# Mutating a Minibinder Against a WYL Domain Protein

The target is a WYL domain-containing protein from Pseudomonadota, or possibly one domain of it. Its binding site combines a strand available for backbone pairing, hydrophobic side chains and several basic residues.

Target sequence: MALYQNRWLTIDYQNAASKRAERYIMPLGLAQQGARLYLVCRYYGYQNERSLAMHRIKKATVSAIDFKPPPEFCLQKYDDDGRFGFGEGQHIKLAFRIKKEADYHLLESRLSKDQKVTEYQDHYLINATVIDSGRLTWWLNGFGDQVWDISRKATSQ

Starting minibinder, 66 residues: QKEMRFILSPKSKYFNEGLKELLEANSKYQKKFNDDEDEEKINEKLVEKAPEVEARLEEKEARERQ

The predicted pose of the binder on its target:
Amino acid sequence: MALYQNRWLTIDYQNAASKRAERYIMPLGLAQQGARLYLVCRYYGYQNERSLAMHRIKKATVSAIDFKPPPEFCLQKYDDDGRFGFGEGQHIKLAFRIKKEADYHLLESRLSKDQKVTEYQDHYLINATVIDSGRLTWWLNGFGDQVWDISRKATSQ
Amino acid sequence: QKEMRFILSPKSKYFNEGLKELLEANSKYQKKFNDDEDEEKINEKLVEKAPEVEARLEEKEARERQ
Repeated sequence: MALYQNRWLTIDYQNAASKRAERYIMPLGLAQQGARLYLVCRYYGYQNERSLAMHRIKKATVSAIDFKPPPEFCLQKYDDDGRFGFGEGQHIKLAFRIKKEADYHLLESRLSKDQKVTEYQDHYLINATVIDSGRLTWWLNGFGDQVWDISRKATSQ
Repeated sequence: QKEMRFILSPKSKYFNEGLKELLEANSKYQKKFNDDEDEEKINEKLVEKAPEVEARLEEKEARERQ
């Protein structure tokens, strides 16, 4: 029977900046990305989804309050939109330059739907509107000196 | 670039069972590794645990289809 109803959670969450807060969340999915497990959820009173790192959930209590999953939410679309690993879901305009020998995967795996690649003699210039995240920073840092001129600009849109 | 792997879909009838198991495991790891510097060890234990939970729930779902 319905022993495993959709229930709101009360959690005690400590983010990557060591800020700790109690949250009431609607759990919407669980995914592994690289070395991290993420709980996709919606905070009480908000209409947007976000990802919480499971190991930063310091306490969790299942409440007696049921929820109806939002019919418009799709975990695959959430992933396609590049939203995993994000705190606030804020978009930025990202620009960076990358050596051609380092860029084997951008032709096959875009950072965003609006990605623009400008070819120069010895490198590419990449422009994309992305969600600013620790995943993005970790990914860029992994290229070391093969990436340069990194620019992150807030977008009003 | 690391690929995303979905462990528990909200459309699966076993989503809440799997989530409960992982939250219970996390609670035990949080108590066992109570030093703030042990955060990565908690994560490693969760990453080890998640596929075990997923596999058991997939077996359960497959049995129900028969």

All structures and binding effects here are computed; no binder was made or measured. Each candidate carries mutations in the parent, the best binder so far, and these are discarded unless the candidate becomes the new parent.

## 1. E3P

Binder loop residue E3 grazes target Q32, Q33 and G34. For the E3P variant, predicted affinity stays about level. Proline still skims Q32 and Q33, so little seems to change at the interface.

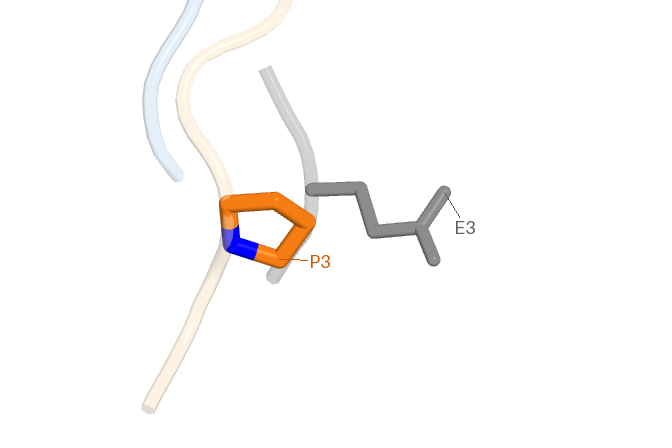
E3P, with the old side chain gray and the new orange; target residues, blue in other close-ups, are too distant to draw. Here and below, any dashes link polar atoms that lie close in one sampled model; some don't hold up in repeat predictions, and the text doesn't count them.

## 2. E39D

E39, in the binder's second helix, rests on target H55 and forms a salt bridge with R56. Under E39D, the interface is predicted to become much weaker. Aspartate keeps the bridge and meets target Y13, but the binder shifts, and its M4 and F6 lose contacts. The shorter acid may pull it out of position.

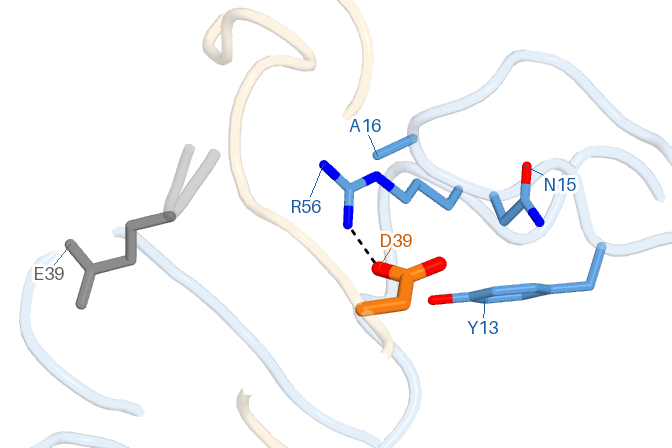
E39D with target Y13 and R56, the parent overlaid on the new pose.

## 3. M4L/I7L/N16M

Binder loop residue M4 contacts target A31, Q32, Q33, D79 and F84. Strand residue I7 meets target L30 and Q32, while N16, in the first helix, hydrogen-bonds to target Y4 and N6. The modeled effect is a tighter hold, and this candidate becomes the parent.

Both leucines give up Q32 but keep their other partners, and M16 lies against target N6 and R7. Binder P10 gains target N6 and P69, and binder L19 gains target L39. Better packing may explain the gain, but no single mutation can be credited.

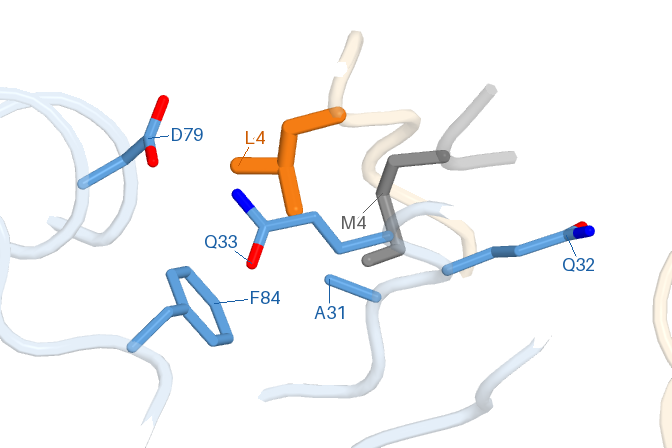
M4L with target A31, Q32, Q33, D79 and F84.

## 4. L7A/N26K/E39A

Binder L7 pairs with target L30, first-helix N26 hydrogen-bonds to the backbone of target I57, and E39 bridges to target R56. As modeled, the combination appears to leave binding largely unaffected. Both alanines lose their main contacts, while K26 keeps its bond and packs against target H55 and I57, perhaps compensating.

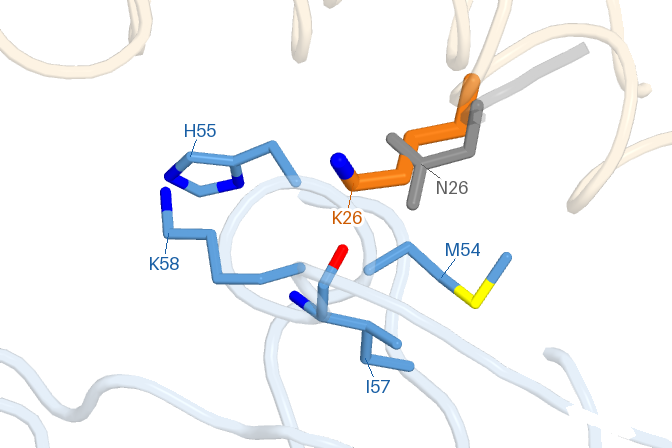
N26K with target M54, H55, I57 and K58.

## 5. Q1S/K2P/L8M

Binder Q1 has no steady partner, K2 brushes target Q33 and G34, and strand residue L8 pairs with target L30. Predicted binding is essentially unchanged. S1 remains free, P2 rests on Q33, and M8 preserves both the backbone bond and the packing, suggesting that methionine can stand in for leucine.

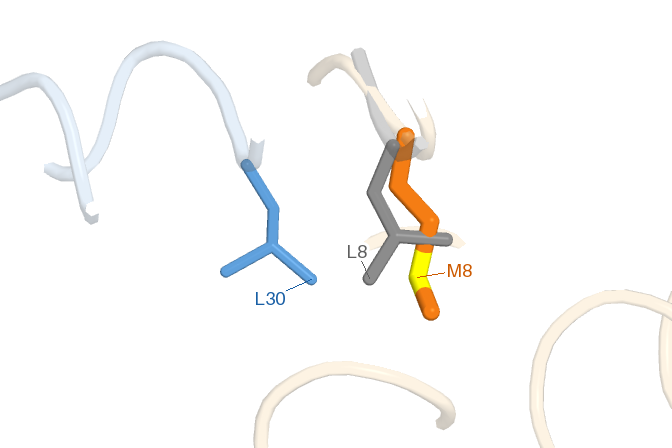
L8M beside target L30.

## 6. L8V/L19T/I42V

Consider shortening three binder residues: L8 on target L30, first-helix L19 on target P27 and L39, and second-helix I42 on target H55. Computed affinity is lowered. V42 retains its contact, but V8 and T19 hardly reach the target. Lost hydrophobic packing at either position is a plausible cause.

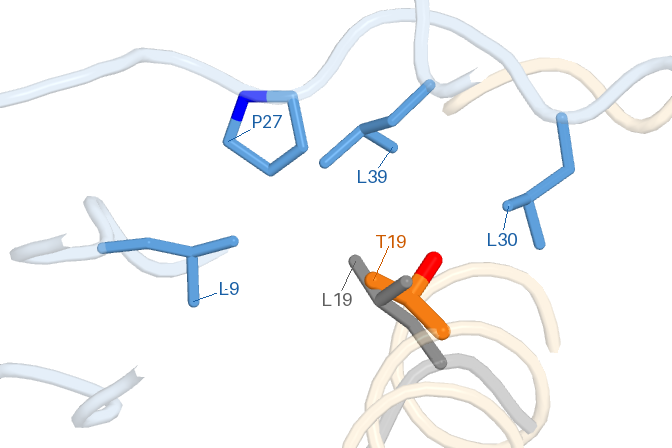
L19T with target L9, P27, L30 and L39.

## 7. V47I

V47, in the binder's second helix, lightly touches target Q32, A35 and L37. For V47I, predicted affinity stays near the parent's. Isoleucine packs against all three and target R36; the contacts do not explain why this brings no benefit.

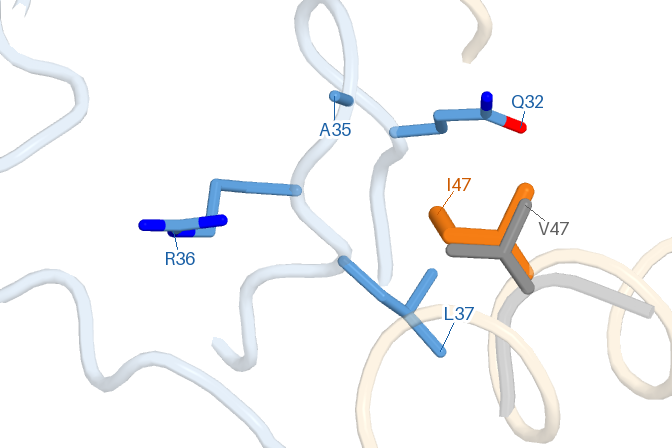
V47I with target Q32, A35, R36 and L37.

## 8. K13Q/L19D/L46I

Binder loop residue K13 lies on target Y4, L19 on target P27 and L39, and second-helix L46 on target M54 and H55. Under these mutations, the predicted interface becomes far weaker, and the binder cannot be placed reliably. Burying aspartate among hydrophobic residues is costly, making L19D a likely but unisolated cause.

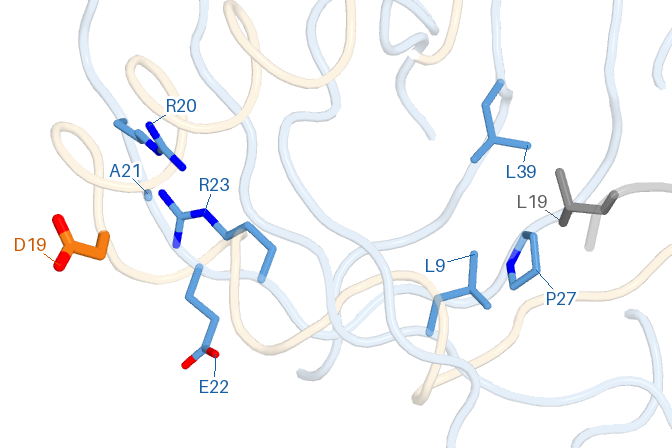
L19D overlaid on the parent's pose, with target L9, P27 and L39.

## 9. L23N

L23, in the binder's first helix, contacts target L9 and A60. With asparagine, the modeled hold is neither clearly tighter nor looser. N23 keeps only A60, while binder L22 gains target L30, which may offset the loss.

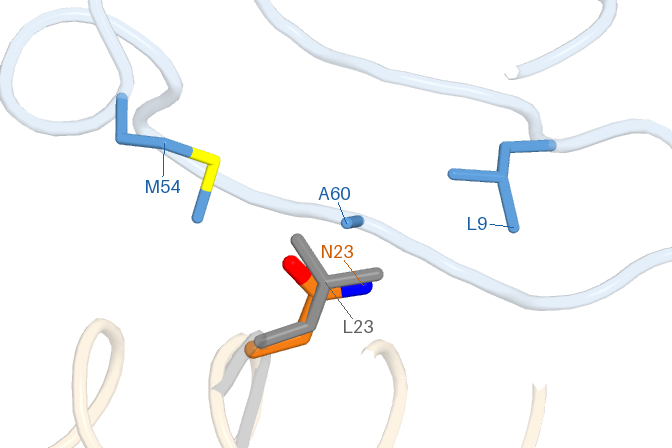
L23N with target L9, M54 and A60.

## 10. L46F

Binder L46 sits against target M54 and H55. Modeling L46F suggests that it severely impairs binding. The ring meets target L37 and M54, the pose shifts, and binder N43 loses its hydrogen bond to target A35. Phenylalanine is probably too bulky for the space leucine fills.

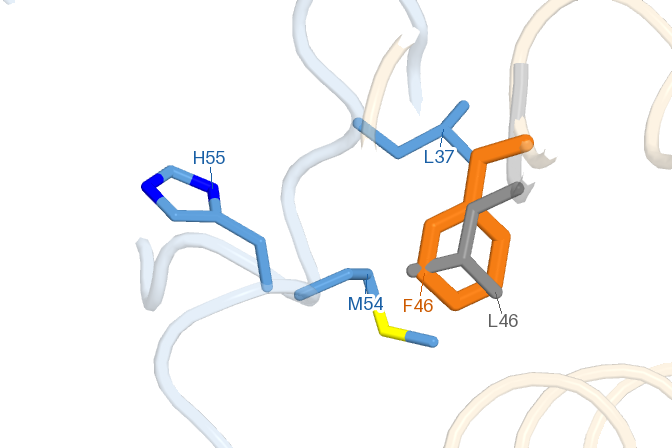
L46F with target L37, M54 and H55.

## 11. E39A

Binder E39, partner of target H55 and R56, now becomes alanine with no accompanying mutation. Binding is predicted to be about unchanged. The salt bridge disappears and A39 only grazes H55. The bridge thus seems dispensable, and aspartate's earlier penalty more likely reflects a misplaced charge than a shorter side chain alone.

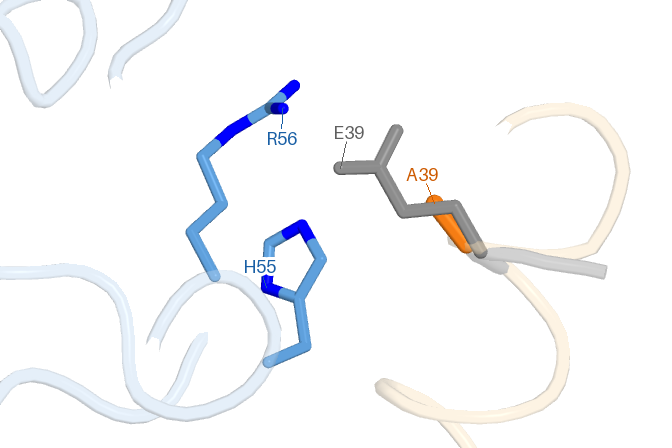
E39A with target H55 and R56.

## 12. Q1Y/L7W/K13F

Consider aromatic replacements for the binder's unengaged Q1, for L7 on target L30, and for K13 on target Y4. Expected affinity is lowered. Y1 reaches target L111, L136 and W139, and F13 keeps Y4, but W7 exchanges its L30 packing and backbone bond for contact with target A31. Disturbed strand pairing may outweigh the added contacts, although candidate 4 tolerates losing that bond.

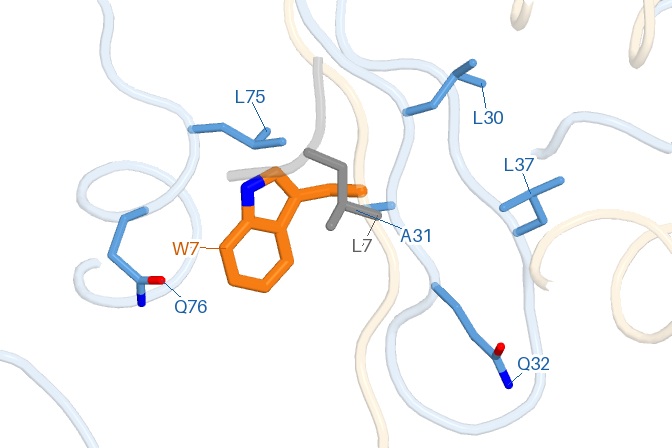
L7W with target L30, A31, Q32 and L75.

## 13. F15I

F15, in the binder's first helix, covers target P27 and G29. For F15I, predicted affinity falls sharply. Isoleucine makes only glancing contacts, and binder P10 loses its bond to target N6. Glycine has no side chain, so this surface probably suits a broad, flat ring better than a short, branched group.

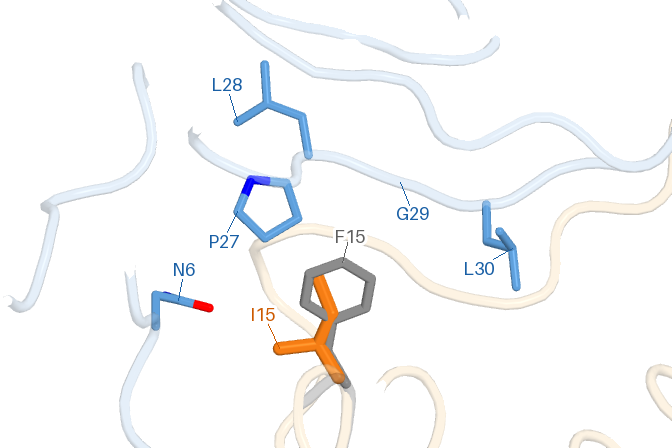
F15I with target N6, P27, L28, G29 and L30.

## 14. L4Y/Y14E/N26R

Binder L4 contacts target A31, Q33, D79 and F84, loop residue Y14 rests on target Y4, and N26 bonds to target I57. Under these mutations, the computed interface weakens. The new tyrosine loses A31 and F84, and E14 has no steady partner. R26 adds a bond to target H55 but approaches the positively charged target K58. Lost packing and repulsion could both contribute.

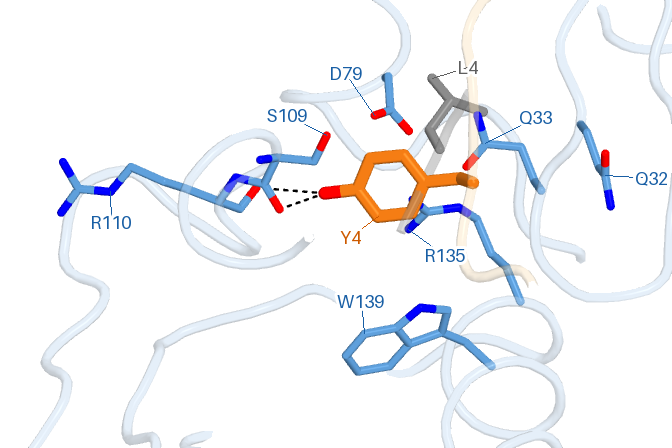
L4Y with target Q32, Q33 and D79, the parent overlaid on the new pose.

## 15. E40Q

E40, in the binder's second helix, forms a salt bridge with target R36. Glutamine leaves the predicted hold about the same. Q40 makes no lasting contact, so the bridge may contribute little, as is common where water competes for charges.

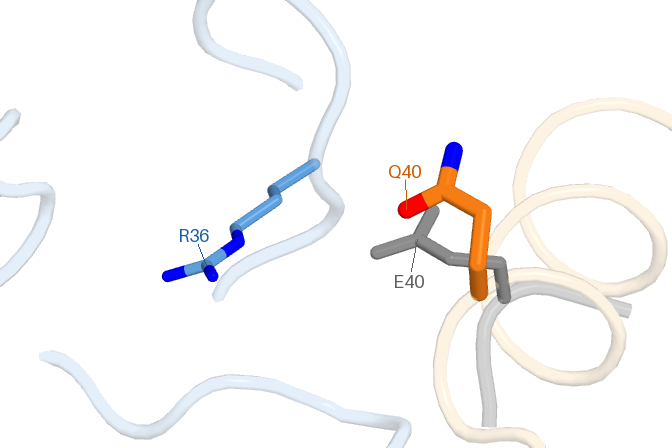
E40Q beside target R36.

## 16. E3P

Binder E3 still brushes target Q32, Q33 and G34, now in a parent carrying M4L/I7L/N16M. Modeled here, E3P appears to enhance binding, and this candidate becomes the parent.

Proline itself hardly touches the target, but binder K2 gains a backbone hydrogen bond to target Q33 and binder L23 reaches target M54, while some other contacts lapse. Proline may restrain the loop in a shape that helps only alongside the earlier mutations, which would account for candidate 1.

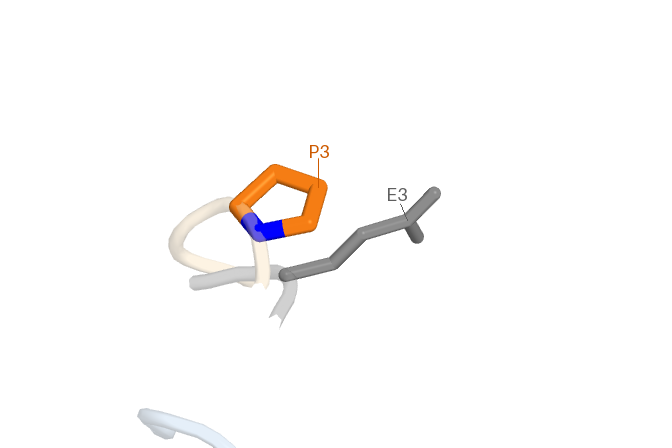
E3P, with no target residue near enough to draw.

## 17. F15Y/N26E/Q30N

In the binder's first helix, F15 covers target P27, G29 and L30, N26 bonds to the backbone of target M54 and I57, and Q30 to that of target H55. Predicted binding is greatly weakened. No trustworthy pose emerges, so contacts cannot show whether the added hydroxyl, the new charge or the shorter amide is responsible.

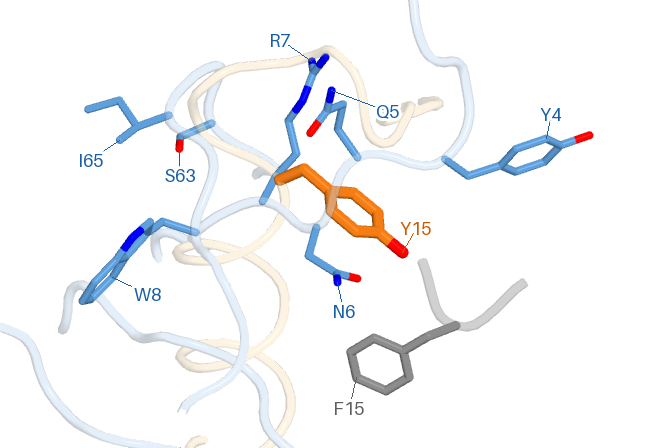
F15Y overlaid on the parent's pose, with target Y4, N6, R7 and W8.

## 18. F15Y/L22E/E40F

Consider mutating binder F15, on target P27, G29 and L30, together with L22 on target L37 and E40, which bridges to target R36. Computed affinity is much lower, and the binder's placement is uncertain. Y15 and E22 may introduce polar groups into hydrophobic contacts, but none of these mutations is examined alone.

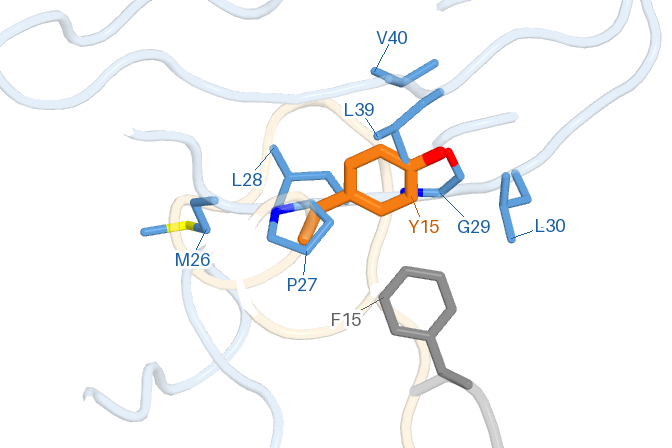
F15Y overlaid on the parent's pose, with target P27, G29, L30 and L39.

## 19. E39D

Binder E39 still engages target H55 and R56. For E39D in this parent, predicted affinity falls. Aspartate keeps H55 but bridges to target K58 instead, and binder L23 loses target M54. Again, satisfying the shorter acid may disturb packing elsewhere.

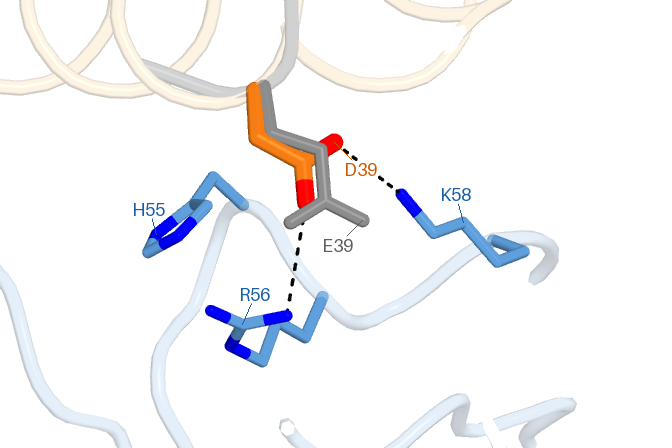
E39D with target H55, R56 and K58, the parent overlaid on the new pose.

## What the target wants from a binder

The best design is candidate 16, which carries E3P/M4L/I7L/N16M and is predicted to bind far better than the starting minibinder.

Final sequence: QKPLRFLLSPKSKYFMEGLKELLEANSKYQKKFNDDEDEEKINEKLVEKAPEVEARLEEKEARERQ

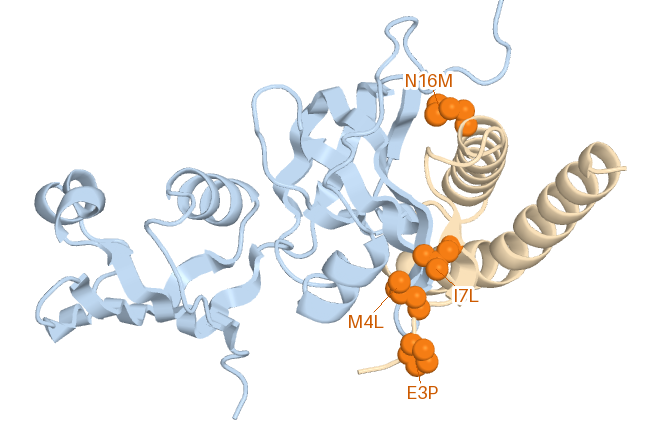
The final complex, with the target pale blue, the binder pale orange and the mutated side chains as orange spheres.

The predictions favor a binder strand paired with target L30 and Q32, supported by closely fitted hydrophobic side chains. Single mutations make the clearest case for binder F15, a flat ring over target P27 and G29, and L46, a medium-sized aliphatic group against target M54 and H55. Combined mutations suggest leucine at binder positions 4, 7 and 19, leucine or methionine at 8, and methionine at 16. In that setting, proline is favored at 3. Binder N26, Q30 and N43 supply amides that bond to the target's backbone.

The predictions disfavor isoleucine at binder position 15, phenylalanine at 46 and aspartate at 39, and less certainly polar groups at 15, 19 and 22. Either salt bridge, from binder E39 or E40, can be removed at little predicted cost, so hydrophobic fit appears to matter more than pairing with the target's positive charges.